Student: The target is coenzyme PQQ synthesis protein D from Alphaproteobacteria: MLSTDIPCLPRGVRLHHDRIRNAWVLLAPERAITLDAVGHAILNEVDGARSFGEITSVLADRYDAPQDQIQKDSAGFLDALRSRRFLDVSE

The starting nanobody is: QLQLVESGGGLVQAGGSLRLSCTASGSTDNMGWFRQGPGKEREFVAVINGLFSGTYYVDSVKGRFTISRDNAKNTLYLQMNSLKSEDTAVYYCAALRIGTLEPLYWGKGTRVTVSS

Tutor: All structures and binding outcomes here are computed predictions, with no experiment behind them.

Student: The first candidate is F52N+Y56I+E102W. Binder F52 rests against target V38, Y63 and I70, Y56 hydrogen-bonds to the backbone of target N22, and E102 touches target I33 and forms a salt bridge with R84. Is it predicted to bind less well than the start?

Tutor: Yes, far weaker binding is predicted, and no reliable binding arrangement emerges. Losing aromatic packing, a hydrogen bond and a charge pair together could explain it.

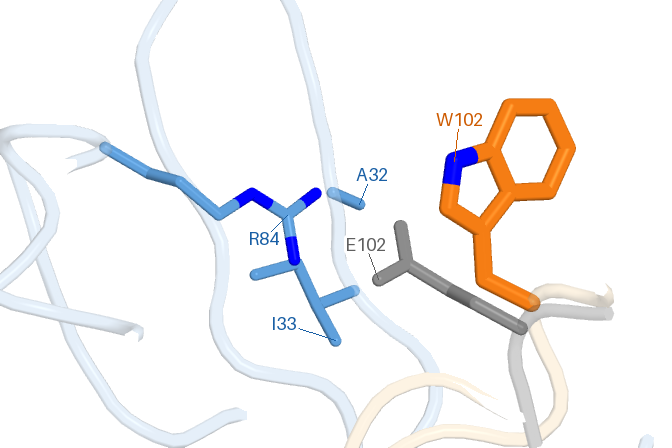
E102W overlaid on the earlier pose near target I33 and R84, with the old side chain gray, the new one orange and target residues blue. Each close-up shows one of several predicted models, with close polar atoms joined by dashes; some don't hold up in repeat predictions, and the text doesn't count them.

Student: Binder T100 lies against target I33. How would you characterise T100L?

Tutor: Predicted binding is impaired. Leucine keeps that contact and reaches target F77, but binder I98 loses F77 and E102 loses target I33. The larger side chain may displace its neighbours.

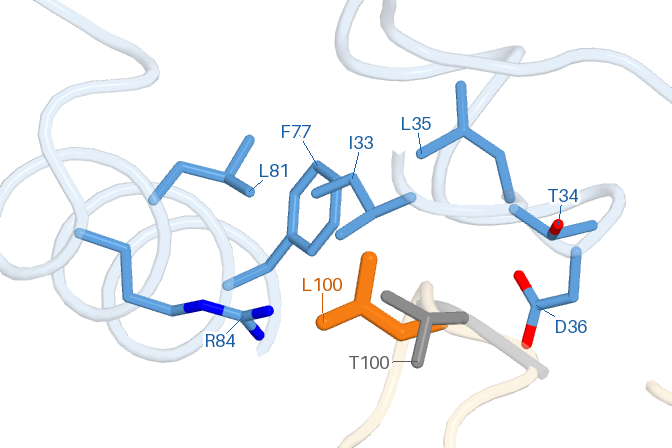
T100L beside target I33, F77 and L81.

Student: Binder G50 grazes target Q69, R97 sits near the similarly charged target R84, and L101 touches target T34 and D36, with a backbone hydrogen bond to T34. Might G50D+R97E+L101H be expected to bind more poorly?

Tutor: Yes, much poorer binding is expected, with no dependable pose. Any attraction between the new glutamate and target R84 seems insufficient, though no single edit can be blamed.

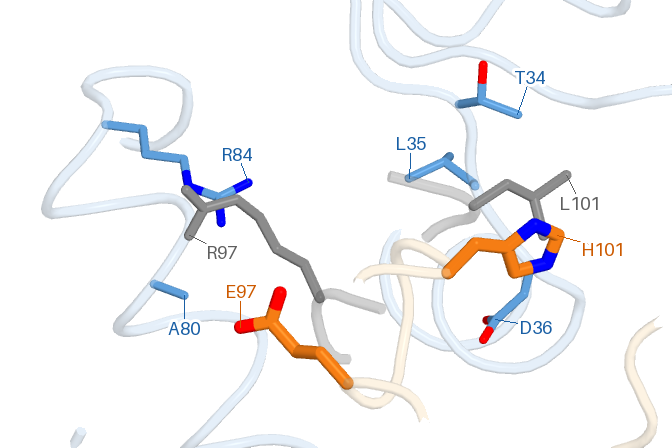
L101H and R97E with target T34, D36 and R84.

Student: R97P+T100L+L101I changes the residues beside target R84, I33 and T34, respectively. How do you rate it?

Tutor: Harmful, most likely. Proline makes no lasting contact, leucine adds target F77, and isoleucine keeps the backbone bond while adding target L35. T100L is already unfavorable alone, and proline may constrain the loop.

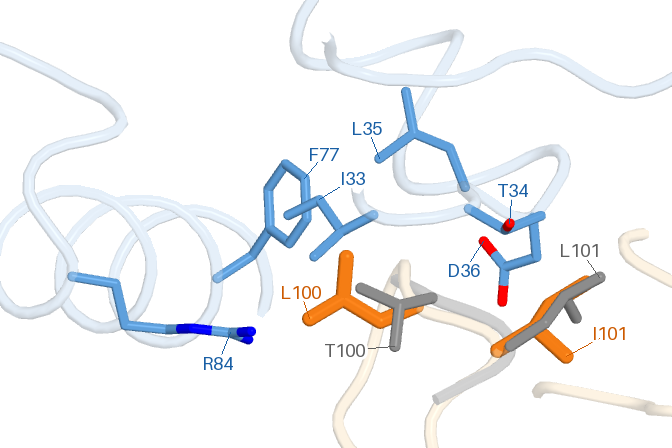
T100L and L101I with target I33, T34, L35 and F77.

Student: Binder L51 touches target V38 and D73, while G99 and L101 pair with the backbone of target D36 and T34. Is L51N+G99I+L101I expected to bind less well than the running best?

Tutor: Yes, far weaker binding is expected, and the nanobody cannot be placed with confidence. A branched side chain at 99 may obstruct the close approach of the backbones, although the other edits could contribute.

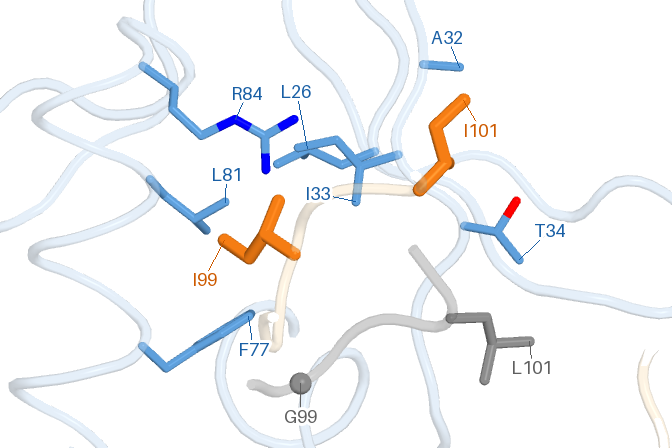
G99I and L101I overlaid on the earlier pose near target I33, T34 and F77.

Student: Binder G54 has no consistent target contact. Characterise the outcome of G54S.

Tutor: Predicted binding is essentially unchanged. Serine only brushes target V38, probably too lightly to matter, so the start remains the running best.

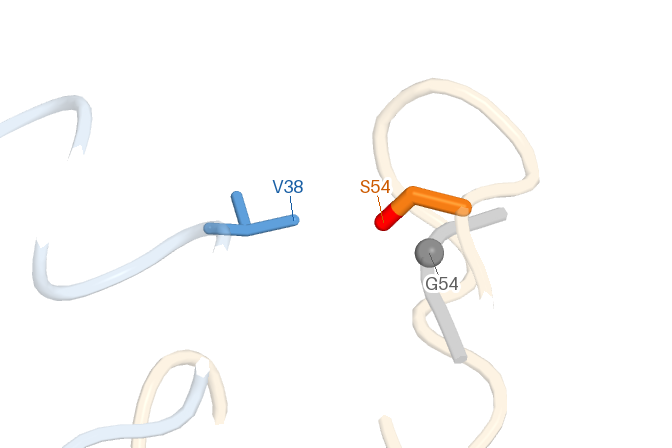
G54S near target V38.

Student: Binder N49 hydrogen-bonds to target D36 and touches V38, while T100 and L101 line the target's I33–T34 strand. Might N49R+T100L+L101I be expected to bind more poorly?

Tutor: Yes, much poorer binding is expected. Arginine forms a salt bridge with target D36 and leucine reaches F77, but binder 101 loses its backbone bond to target T34. Accommodating the long arginine may disturb the backbone pairing.

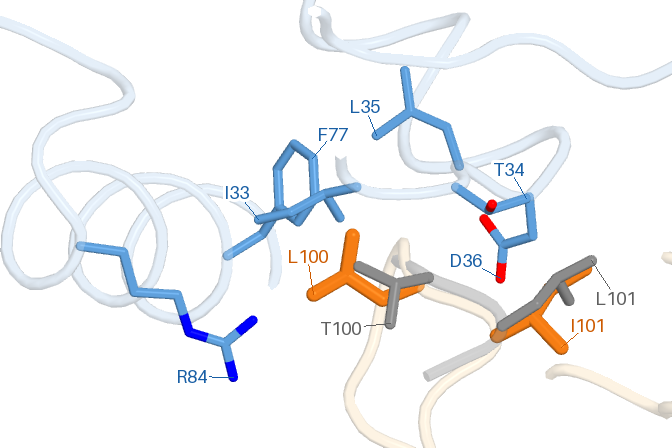
T100L and L101I with target I33, T34, D36 and F77.

Student: Binder G50 skims target Q69, and T100 contacts target I33. Rate G50R+T100L.

Tutor: Most likely harmful. Arginine still only skims target Q69. Leucine trades target I33 for F77, which binder I98 again loses, so the result resembles T100L alone.

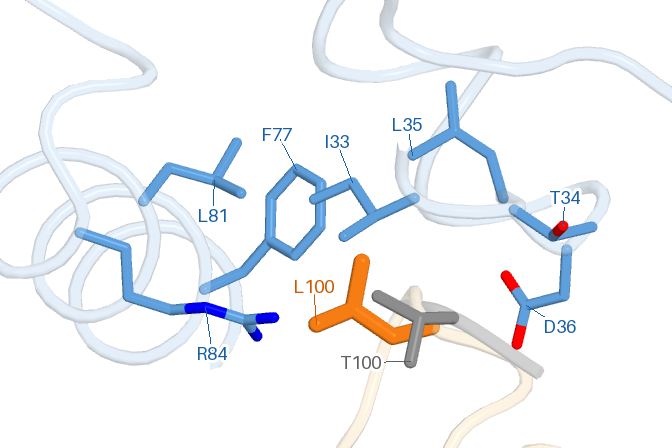
T100L among target I33, L35 and F77.

Student: Binder F52 meets target V38, Y63 and I70, G54 has no steady partner, and L101 lies along target T34 and D36. Is F52W+G54S+L101I predicted to bind less well?

Tutor: No; better binding is predicted, and this becomes the running best. Tryptophan keeps phenylalanine's contacts, reaches target I42 and L59, and hydrogen-bonds to D73. Serine brushes target A37 and V38, and isoleucine retains the backbone bond. The larger ring, with its NH donor, plausibly suits this helical surface better, but its contribution is not isolated.

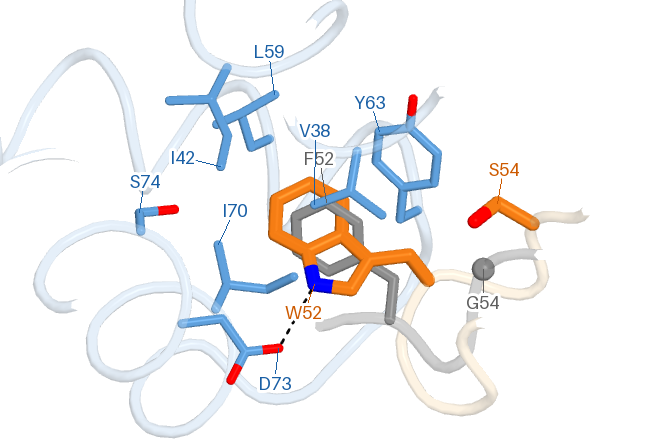
F52W and G54S with target V38, I42, L59, Y63, I70 and D73.

Student: Binder G99 shares a backbone hydrogen bond with target D36. Might G99A be expected to bind more poorly?

Tutor: Yes, far poorer binding is expected. The bond survives and the methyl group meets target V38 and F77, but binder W52 loses target I42 and L59. Even a methyl seems enough to alter how the nanobody sits.

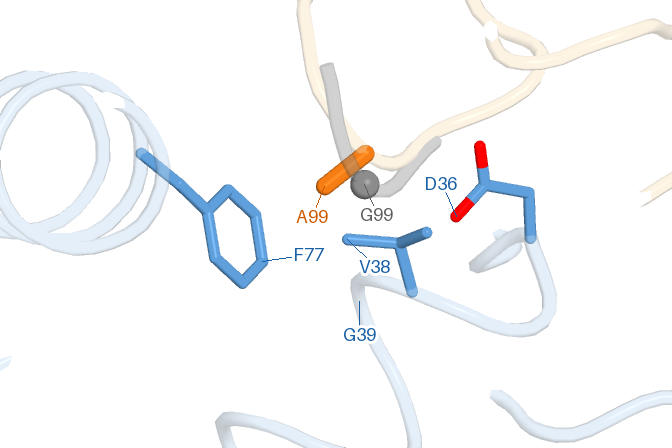
G99A beside target D36, V38 and F77.

Student: Binder N30 hydrogen-bonds to target D36. Binder Y56 touches that aspartate and bonds to the backbone of target N22. Rate N30Y+Y56T.

Tutor: Neutral, most likely, and it is not kept. The new tyrosine hydrogen-bonds to target D73, while threonine only grazes D36 and A37. Gains and losses may cancel.

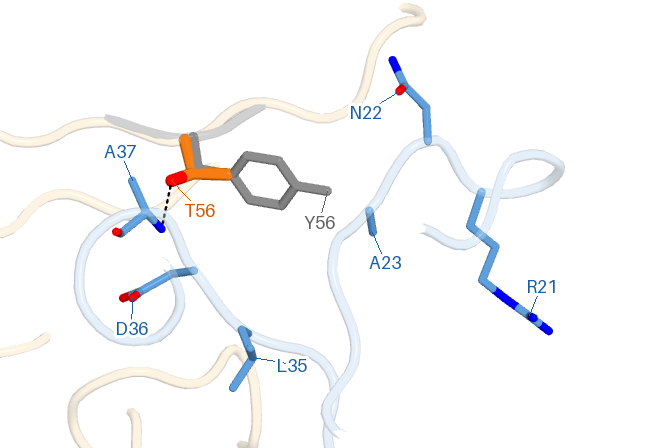
Y56T near target N22, D36 and A37.

Student: N30S changes that same partner of target D36. Is it expected to bind less well?

Tutor: Yes, weaker binding is predicted. Serine hardly reaches target D36, and binder W52 and I98 lose packing against target D73 and V38, respectively. Those indirect changes may matter more than the missing bond.

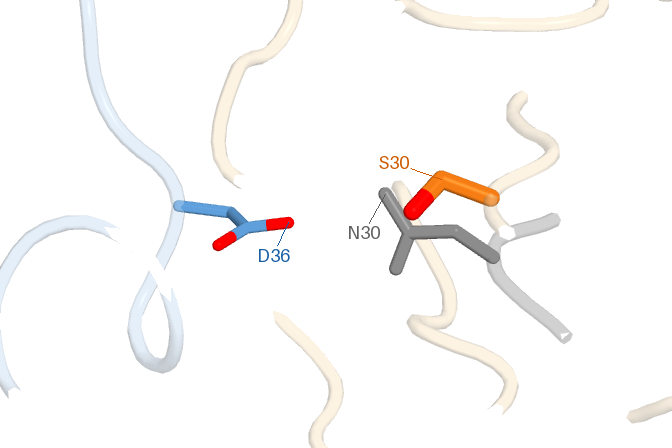
N30S beside target D36.

Student: N30H+I98D also replaces binder I98, which nestles against target V38, D73 and F77. Characterise the outcome.

Tutor: Impaired binding is predicted. Histidine preserves the bond to target D36, but aspartate makes only glancing contact with F77. A negative charge probably suits neither that hydrophobic patch nor nearby target D73.

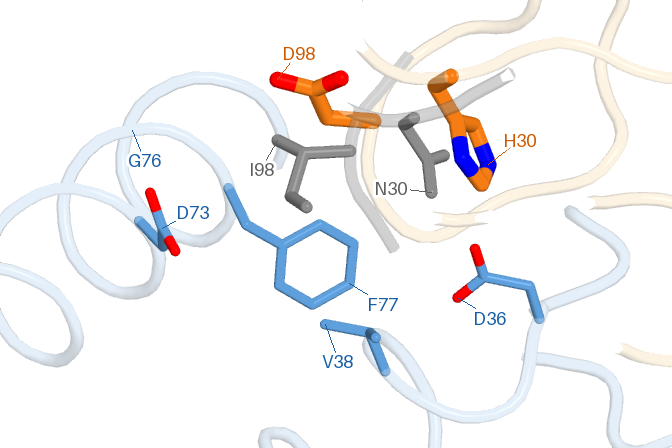
I98D and N30H with target D36, V38, D73 and F77.

Student: Binder G50 now has no steady contact, and T100 still touches target I33. Might G50K+T100L be expected to bind more poorly?

Tutor: No; it is expected to bind better, and both edits are carried forward. Leucine spans target I33 and F77, this time without binder I98 losing F77. Lysine finds no lasting partner. Since T100L alone is unfavorable in the starting design, either lysine or the edits already adopted may make the difference; the contacts do not settle which.

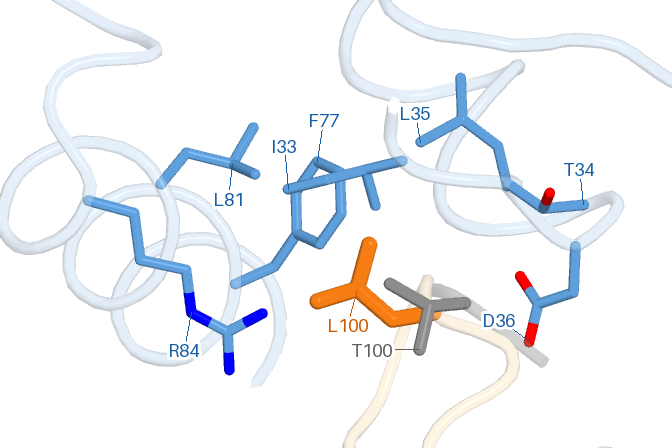
T100L with target I33, F77 and L81.

Student: Binder W52 sits among target V38, I42, L59, Y63, I70 and D73, S54 brushes target A37 and V38, and R97 neighbours target R84. Rate W52G+S54A+R97V.

Tutor: Very harmful, most likely, with no convincing pose. Removing the large ring probably costs more than relieving the charge repulsion could repay.

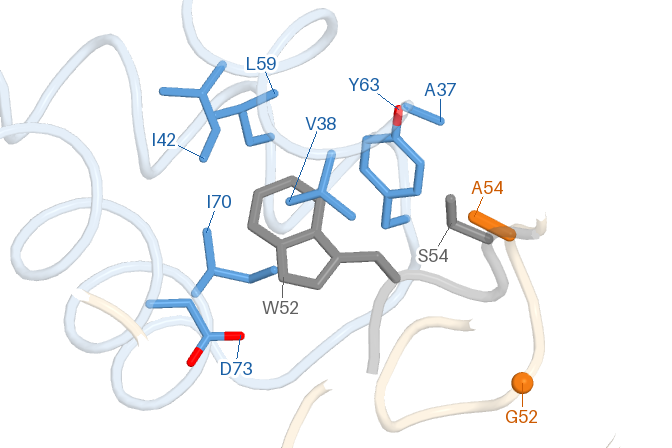
W52G and S54A overlaid on the earlier pose near target V38, Y63 and I70.

Student: K50R+W52G+R97V changes the same tryptophan and arginine, plus binder K50, which lacks a partner. Is it predicted to bind less well?

Tutor: Yes, much weaker binding is predicted, and the pose shifts. Glycine holds no steady contact, the new arginine approaches the positive target K72, and valine meets A80. Binder L104 gains target A80 and R84, apparently a poor substitute for the tryptophan's packing.

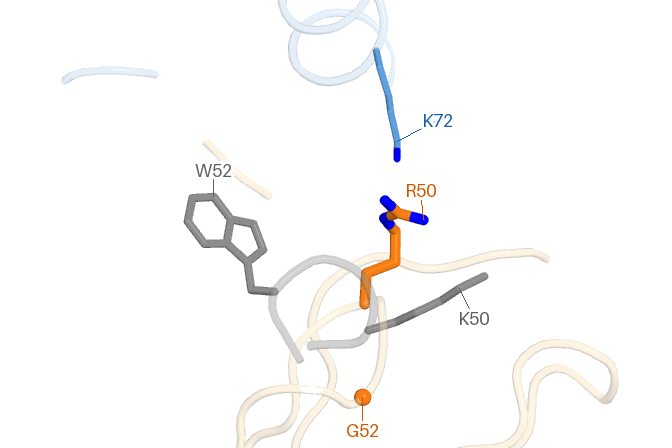
W52G and K50R with target K72, the old binder overlaid on the new pose.

Student: Binder L51 now touches target A65, Q69 and I70, and G99 still bonds to the backbone of target D36. Characterise L51Y+G99K.

Tutor: Predicted binding is severely impaired, and no trustworthy arrangement appears. Lysine probably cannot fit where even alanine is unfavorable. The tyrosine's effect cannot be separated.

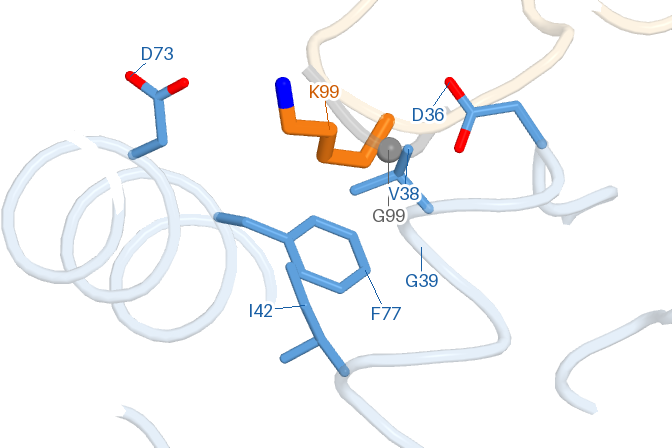
G99K near target D36, V38 and F77.

Student: In the running best, binder N30 only grazes target D36. Might N30A be expected to bind more poorly?

Tutor: No; it is predicted to bind better, and it becomes the running best. Alanine has no steady contact itself, but binder N49 gains a hydrogen bond to target D36, and W52 exchanges target I42 and L59 for A41. A small nonpolar residue may let its neighbours settle, though the contacts do not clearly explain why serine, in an earlier background, fares differently.

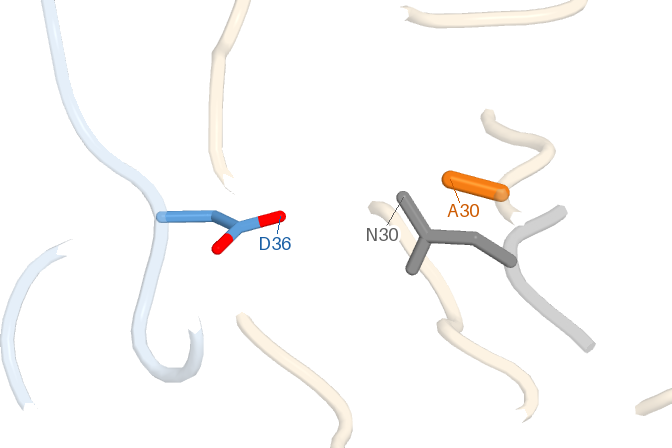
N30A near target D36.

Student: Rate G99L, again at the glycine paired with the backbone of target D36.

Tutor: Very harmful, most likely. No reliable pose remains, consistent with too little room for a side chain here.

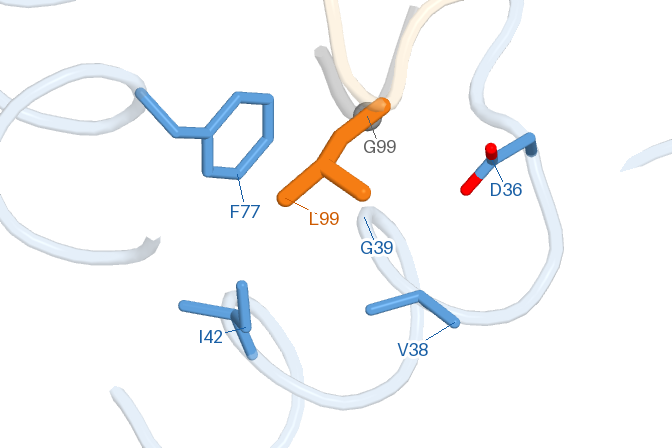
G99L with target D36, V38, G39 and F77.

Student: Which design is best overall?

Tutor: The one carrying N30A+G50K+F52W+G54S+T100L+L101I, which has a confidently modelled interface and is predicted to bind far better than the start: QLQLVESGGGLVQAGGSLRLSCTASGSTDAMGWFRQGPGKEREFVAVINKLWSSTYYVDSVKGRFTISRDNAKNTLYLQMNSLKSEDTAVYYCAALRIGLIEPLYWGKGTRVTVSS

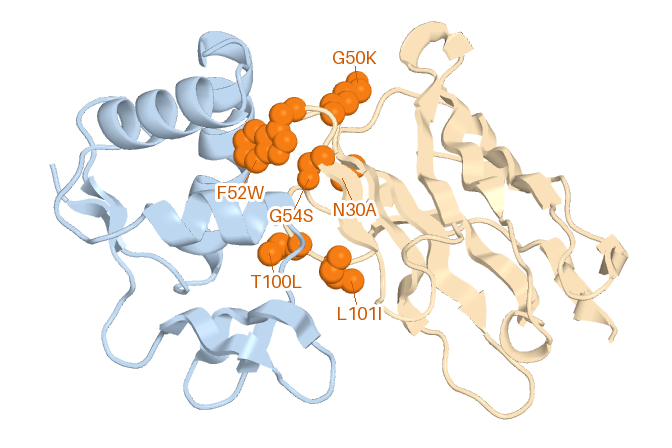
The final complex, with the target pale blue, the binder pale orange and side chains that differ from the start as orange spheres.

Student: What does this target want from a binder?

Tutor: The predictions favor close backbone pairing, with binder 99 bonded to target D36 and binder 101 to target T34. That calls for glycine at 99 and accepts leucine or isoleucine at 101. Hydrophobic neighbours complete the patch: I98 covers target F77, and L100 meets target I33, F77 and L81, although that leucine is favored only in combination with other edits.

They also favor a large aromatic at binder 52, tryptophan in the best design, against target V38, Y63 and I70, with binder L51 alongside. Among polar contacts, that design keeps N49 bonded to target D36 and E102 paired with target R84, while binder 30 does well as alanine.

The predictions argue against adding a side chain at binder 99 and, on evidence from combined edits, against removing the ring at 52, placing aspartate at 98 or putting arginine at 49. A new contact seems worth little if it disturbs the backbone pairing.